The target is a response regulator transcription factor from a Chloroflexota bacterium, possibly only one domain of it.

Target sequence: MPPLHILILARIPLVREGLRALLADERDFQVTALAPSDEMIDDILAQEPDALLLDVQVLEHAGWKLLDELRRALPTLTTLVVGDSAHDRRVARALTLGARGYLLRETSAEEMAHALRAAHSGIIALDPQIAATLLDIVHANESSREENETGADDLIEPLSERELDVLRLMTRGLANKQIASELFITEHTVKFHIRAILGKLGAANRTEAVTLGLQKGLVSL

Starting binder, the first baseline: SIFYANLSSDGALLIFDDKNGERRELVYPTVEEFKAAFDKARSQTDDELVFDLSDFFIAAFPEAWNQ

Structure prediction before any mutation:
Amino acid sequence: MPPLHILILARIPLVREGLRALLADERDFQVTALAPSDEMIDDILAQEPDALLLDVQVLEHAGWKLLDELRRALPTLTTLVVGDSAHDRRVARALTLGARGYLLRETSAEEMAHALRAAHSGIIALDPQIAATLLDIVHANESSREENETGADDLIEPLSERELDVLRLMTRGLANKQIASELFITEHTVKFHIRAILGKLGAANRTEAVTLGLQKGLVSL
Amino acid sequence: SIFYANLSSDGALLIFDDKNGERRELVYPTVEEFKAAFDKARSQTDDELVFDLSDFFIAAFPEAWNQ
Repeated sequence: MPPLHILILARIPLVREGLRALLADERDFQVTALAPSDEMIDDILAQEPDALLLDVQVLEHAGWKLLDELRRALPTLTTLVVGDSAHDRRVARALTLGARGYLLRETSAEEMAHALRAAHSGIIALDPQIAATLLDIVHANESSREENETGADDLIEPLSERELDVLRLMTRGLANKQIASELFITEHTVKFHIRAILGKLGAANRTEAVTLGLQKGLVSL
Repeated sequence: SIFYANLSSDGALLIFDDKNGERRELVYPTVEEFKAAFDKARSQTDDELVFDLSDFFIAAFPEAWNQ
């Protein structure tokens, strides 16, 4: 297998050589490290790299549009940004502009090499702190079980106007696709509302939600 | 450890460390199920970063996302 050509761009020599050294023992990599120039896109084109490891300070000096320009000029180039912090809006900006991942300078050599290989294959690679926010959101879908609006509370309930609209159409026996058409929303949005209705009513399934809605007087035939 | 994500017409695969530090895989068998997880998460938070991450997946996997 031919080696992956990794191009490193970093303004600060210590950062540039540090990143080169981290990857030096990877036998499947060919690593080139350059300082940024006024002709950066031409320099990158001339190197013909498989992946670009781009220090965040290059973006701060040259402008963040560089990522979008690279995506357009070199659509097969994989770019990973290396930053100094996981806790700022620069991470979100890099990802939105076309970076396939965001790593920290303190990322271990092994993990950086794995991230480069994964990103070259089309898989997104993210620093765990960024992913932790995403994972909390996904885990909330799986582990959140207690939003039960306790029975002591009045039934004046927390179903939104849109949720009531969906529940009424469920009571008429419409399928999700038909509900979506009737309300001028997507089937995806209908499924979201149905899940919310199930949670708020404490129903295990759609049929139980309809039954409870009728019993509680939230909807009528 | 680094979070990995892939999205294709066959759904989504996430590789991550759970709350106990164990390496896990989470599979959404369809793109629509993955999108539903994001929609639910957005309804439970007003964090702008969550919105930006949705735009990231749209930008990174446009063909799969538009299935």

Nothing here is measured: the structures are computed, and the effect of each edit is inferred from how well a structure prediction model rates the resulting interface.

### Mutant 1: Lys35 and Leu53

Problem: Is glutamine in place of Lys35, together with isoleucine in place of Leu53, a gain-of-affinity change? Both binder residues sit in helices. Lys35 has no steady target contact, while Leu53 packs against the target's Leu134.

Solution: No, predicted affinity drops. The model settles on no reliable placement, so new contacts can't be read. Isoleucine is as greasy as leucine but shaped differently, which may matter against Leu134. The paired edits can't be separated, and the baseline stays.

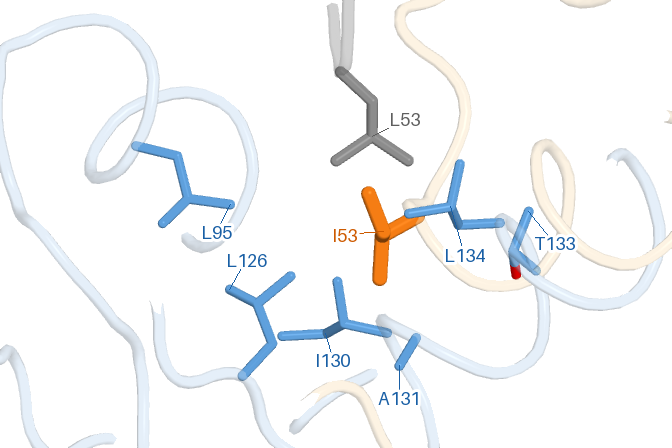
Isoleucine in place of Leu53 (orange, old side chain gray) near the target's Leu126, Ile130 and Leu134 (blue). Dashes in these pictures mark polar contacts in a single prediction; some don't hold up in repeat predictions, and the text doesn't count them.

### Mutant 2: Ala37

Problem: Does valine in place of Ala37 raise binding? This residue is in the binder's first helix, where its backbone hydrogen-bonds to the target's Asn141.

Solution: It does, by prediction. Val37 now packs against the target's Ile137, though the backbone bond to Asn141 is no longer seen. A likely reason is that valine offers more nonpolar surface to a nonpolar neighbor. Val37 joins the baseline.

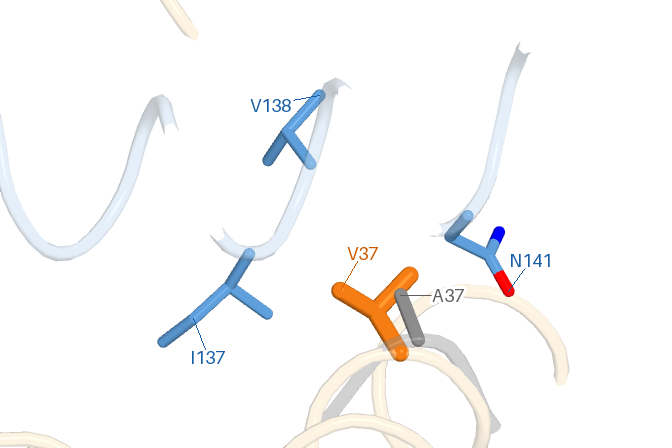
Valine in place of Ala37, with the target's Ile137, Val138 and Asn141.

### Mutant 3: Glu22 and Ala60

Problem: Does lysine in place of Glu22, with glutamic acid in place of Ala60, weaken binding? Glu22, on a strand, has no steady target contact. Ala60, in the second helix, packs on the target's Ile124 and hydrogen-bonds through its backbone to Arg100.

Solution: No, the pair is predicted to strengthen it. Yet Glu60 only grazes the target's Thr96, and Lys22 touches nothing steadily. The binder shifts, and its Ile2 now packs on the target's Ala115 and Leu126. These contacts don't clearly explain the gain, and neither edit can claim it. Both are carried forward.

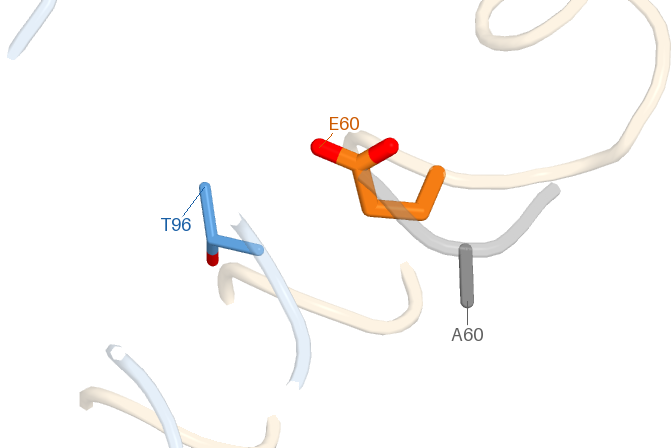
Glutamic acid in place of Ala60, beside the target's Thr96.

### Mutant 4: Tyr4 and Asp47

Problem: Is glutamine in place of Tyr4, plus glutamic acid in place of Asp47, a gain-of-affinity change? Tyr4, on the first strand, packs on the target's Ala118, Ile123 and Ala125. Asp47, in a loop, hydrogen-bonds to the target's His87.

Solution: No, predicted affinity falls sharply, and no dependable pose emerges. Glutamine lacks the aromatic ring that tyrosine lays on this nonpolar patch, a plausible cost, but either edit could be to blame. The baseline stays.

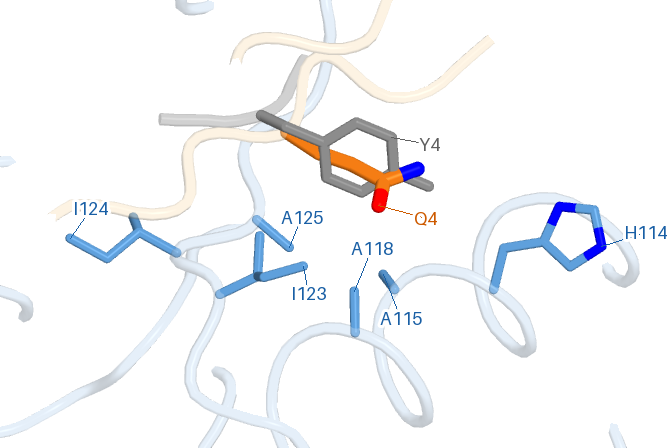
Glutamine in place of Tyr4, with the target's Ala118, Ile123 and Ala125.

### Mutant 5: Asp39

Problem: Does glycine in place of Asp39 raise binding? Asp39 is in the first helix and holds no steady target contact.

Solution: It doesn't; predicted binding is far lower, and the binder's placement becomes uncertain. With no contact to lose, the interface doesn't explain this. Glycine tends to loosen helices, so the harm may lie within the binder itself. The baseline is unchanged.

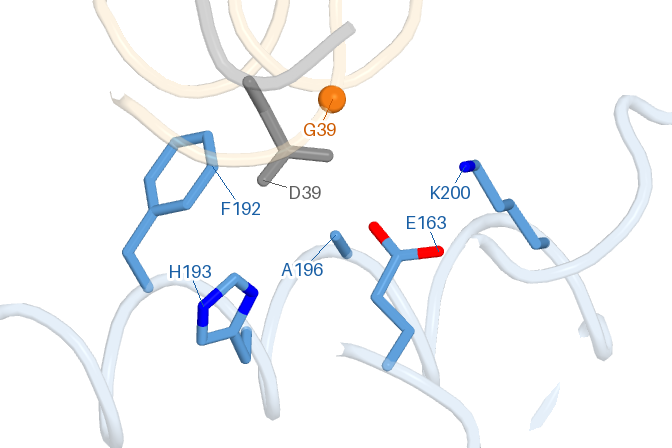
Glycine in place of Asp39, with the target's Phe192, His193 and Lys200 among the residues drawn.

### Mutant 6: Asp47 alone

Problem: Does glutamic acid in place of Asp47 weaken binding when made by itself? Asp47 still hydrogen-bonds to the target's His87.

Solution: Yes, by a wide margin in the prediction. Glu47 packs on the target's Thr133 instead, and the bond to His87 is gone. The binder shifts enough for Glu60 to form a salt bridge with the target's Arg100, but that doesn't rescue the mutant. The charge is the same, so the longer side chain is the likely trouble. Asp47 stays in the baseline.

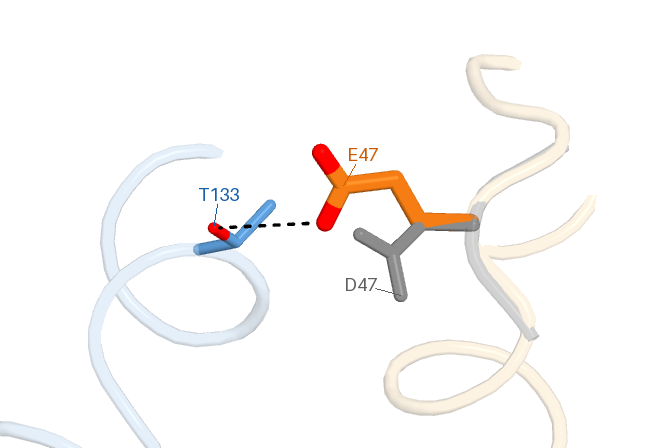
Glutamic acid in place of Asp47, beside the target's Thr133.

### Mutant 7: Tyr4, Asn6 and Gln44

Problem: Is leucine in place of Tyr4, with alanine for Asn6 and isoleucine for Gln44, a gain-of-affinity change? Tyr4 packs as before, and Asn6 on the same strand rests on the target's Ile123. Gln44, in the first helix, packs on Ile137 and hydrogen-bonds to Asn141.

Solution: No, predicted affinity is much lower, with no trustworthy pose. Isoleucine's side chain can't hydrogen-bond to Asn141 as glutamine's does, which may contribute, but three edits share the blame. The baseline stays.

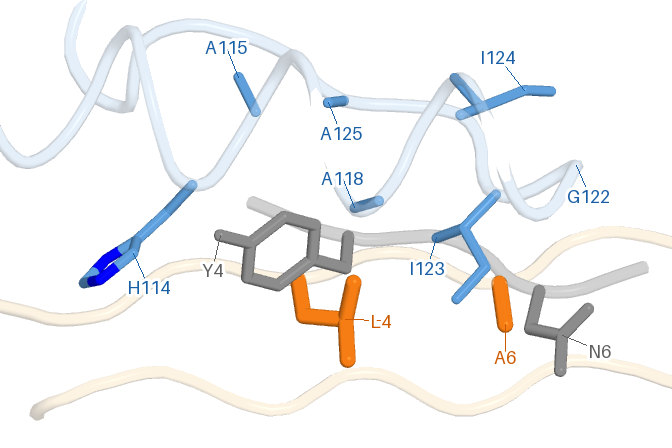
Leucine in place of Tyr4 and alanine in place of Asn6, with the target's Ala118, Ile123 and Ala125.

### Mutant 8: Lys35 and Arg42

Problem: Does tyrosine in place of Lys35, along with histidine in place of Arg42, raise binding? Both residues are in the first helix, and neither has a steady target contact.

Solution: It doesn't; it lowers predicted binding greatly, and the pose is lost. The contacts offer no explanation, and the two edits can't be told apart. The baseline keeps Lys35 and Arg42.

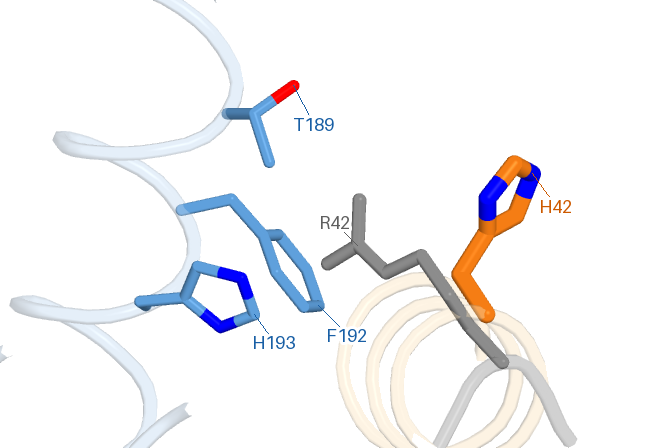
Histidine in place of Arg42, with the target's Thr189, Phe192 and His193.

### Mutant 9: Leu49

Problem: Does serine in place of Leu49 weaken binding? Leu49 is in the second helix, packed against the target's His87.

Solution: Yes, the predicted loss is large, and the model no longer places the binder with confidence. Serine is small and polar, so it probably gives up the nonpolar surface that leucine supplies. Leu49 stays.

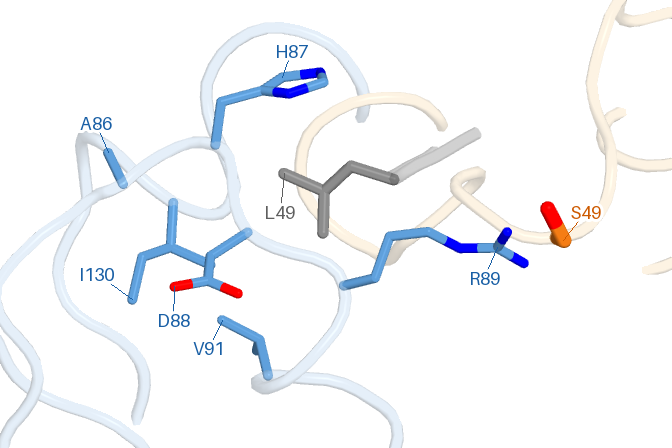
Serine in place of Leu49, near the target's His87, Arg89, Val91 and Ile130.

### Mutant 10: Ala5

Problem: Is phenylalanine in place of Ala5 a gain-of-affinity substitution? Ala5 is on the first strand, paired backbone to backbone with the target's Ile124.

Solution: No, predicted affinity falls steeply. The pairing survives, and Phe5 even packs on the target's Ile124 and Leu126. But the binder shifts, and nearby contacts disappear: Ser1 with Glu111, Ile2 with Ala115, Asn6 with Ile123. The ring is probably too bulky here. Ala5 stays in the baseline.

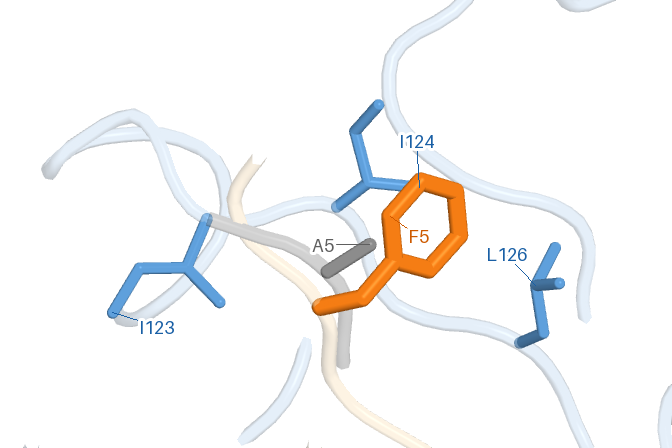
Phenylalanine in place of Ala5, with the target's Ile123, Ile124 and Leu126.

### Mutant 11: Phe57 and Ala59

Problem: Does methionine in place of Phe57, with leucine in place of Ala59, raise binding? In the second helix, Phe57 lightly touches the target's Ile124, and Ala59 has no steady contact.

Solution: It doesn't; predicted binding is much lower, and no firm pose remains. Such slight contacts don't account for so large a loss, and the edits can't be separated. The baseline stands.

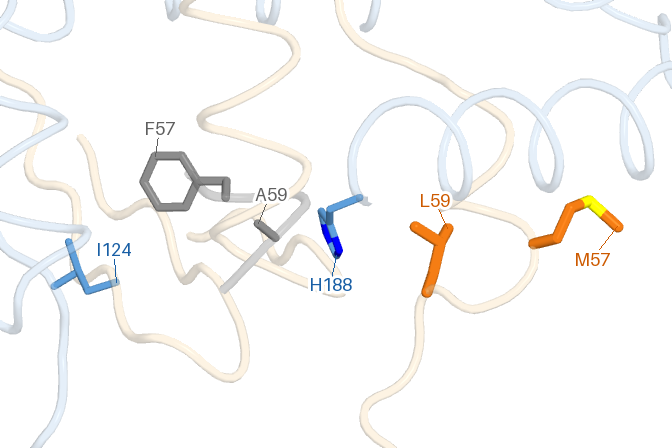
Methionine in place of Phe57 and leucine in place of Ala59, with the target's Ile124 and His188.

### Mutant 12: Ala5, Ala41 and Ala59

Problem: Does tryptophan in place of both Ala5 and Ala41, plus glutamine in place of Ala59, weaken binding? Ala5 pairs with the target's Ile124, Ala41 lightly touches Leu134 and Ile137, and Ala59 has no steady contact.

Solution: Yes, strongly, in the prediction, and the pose is unreliable. Tryptophan's bulk is a reasonable suspect, in line with Phe5 failing alone, but the three edits aren't isolated. All three alanines stay.

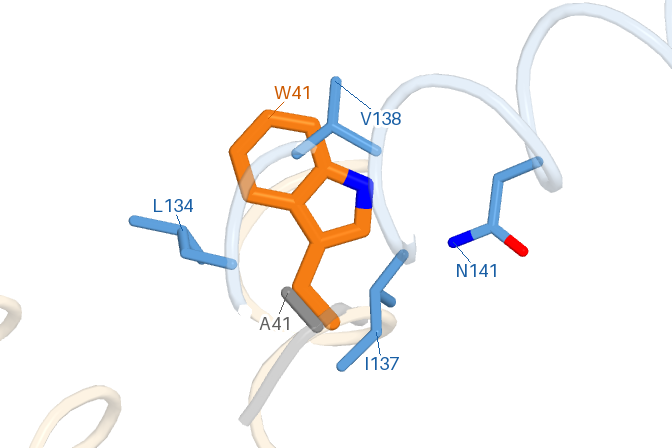
Tryptophan in place of Ala41, with the target's Leu134, Ile137, Val138 and Asn141.

### Mutant 13: Phe51 and Ser54

Problem: Is methionine in place of Phe51, with isoleucine in place of Ser54, a gain-of-affinity change? Both sit in the second helix. Phe51 has no steady target contact, and Ser54 just grazes Leu134.

Solution: Yes, predicted affinity improves greatly. Ile54 packs on the target's Leu134, while Met51 still has no steady contact. Tyr4 now packs on Ala115 and hydrogen-bonds to its backbone. Swapping polar serine for a nonpolar side chain beside a leucine plausibly helps, though Met51 may share the credit. Both edits enter the baseline.

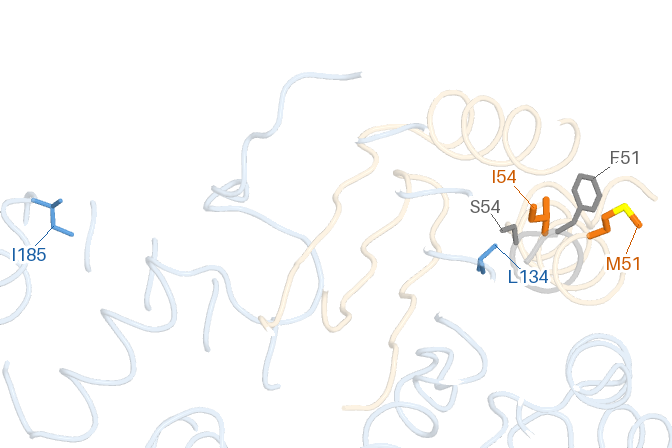
Isoleucine in place of Ser54 and methionine in place of Phe51, with the target's Leu134 and Ile185.

### Mutant 14: Ser1, Arg23 and Leu49

Problem: Does the trio of glycine for Ser1, glutamic acid for Arg23 and phenylalanine for Leu49 raise binding? Ser1 lightly touches the target's Glu111 and Pro128, Arg23 has no steady contact, and Leu49 packs on His87.

Solution: It doesn't; predicted binding is about flat. Phe49 reaches His87, Asp88, Arg89, Val91 and Ile130, and Asp47 hydrogen-bonds to His87. Against that, Tyr4 loses its contacts with Ala115, and Asp52 its packing on Ala92. These losses may offset the gains. The baseline stays.

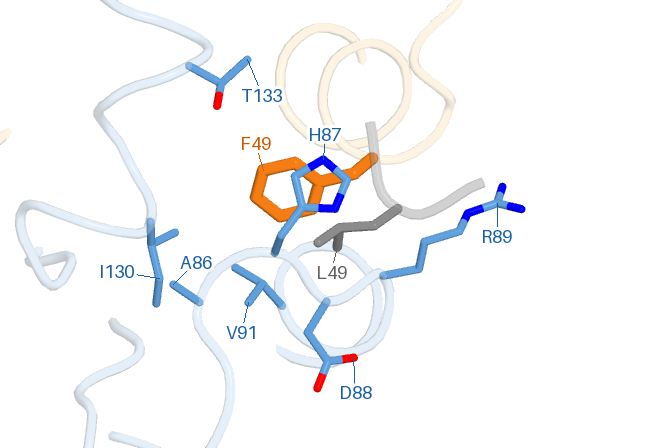
Phenylalanine in place of Leu49, with the target's His87, Arg89, Val91 and Ile130.

### Mutant 15: Ser1, Leu49 and Glu63

Problem: Does glycine in place of Ser1, with phenylalanine for Leu49 and lysine for Glu63, weaken binding? Ser1 and Leu49 touch the target as before, and Glu63, in the second helix, has no steady contact.

Solution: No, it is predicted to strengthen it. Phe49 makes the same broad contacts as in the previous mutant, and Asp47 again bonds to His87. Phe49's larger nonpolar surface may help, but it isn't enough on its own to explain the gain, since the previous mutant had it too. Having Lys63, or keeping Arg23, may matter, though neither touches the target. All three edits are carried forward.

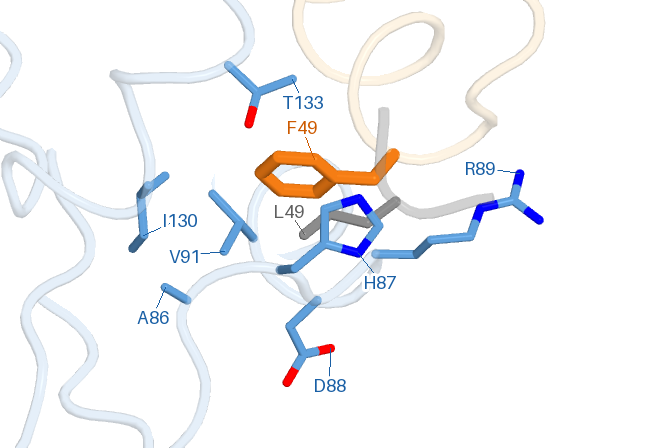
Phenylalanine in place of Leu49, with the target's Asp88, Arg89, Val91 and Ile130.

### The best design

Mutant 15 is the overall best, with predicted affinity far above the starting design's.

Final binder: GIFYANLSSDGALLIFDDKNGKRRELVYPTVEEFKAVFDKARSQTDDEFVMDLIDFFIAEFPKAWNQ

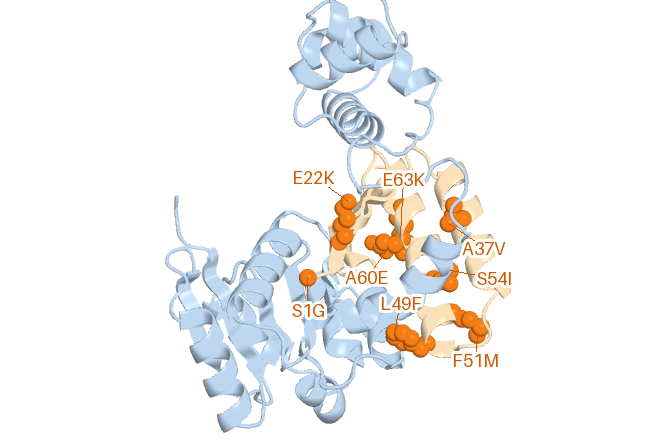
The whole final complex, with the target pale blue, the binder pale orange and the side chains that differ from the start as orange spheres.

### What this target wants from a binder

The predictions favor a binder strand paired with the target's Ile124 and Leu126. Position 5 should stay small, since phenylalanine there costs a lot even with the pairing intact. Position 4 seems to want tyrosine's aromatic ring against Ala118, Ile123 and Ala125; glutamine and leucine both fail, though always alongside other edits.

In the second helix, nonpolar side chains suit the positions facing the target. Leu53 and Ile54 pack on Leu134, and position 49 needs a nonpolar residue: serine fails alone, while phenylalanine spreads across His87, Val91 and Ile130. Just before this helix, aspartic acid at position 47 bonds to His87, and the longer glutamic acid is a poor substitute. Farther along, Glu60 can pair with the positively charged Arg100, as it does in the final model.

In the first helix, valine at position 37 is favored over alanine, and Gln44 is worth keeping for its bond to Asn141. Avoid glycine at position 39, and be wary of bulk at position 41. Residues that never touch the target still deserve care, because several edits to them coincide with large predicted losses.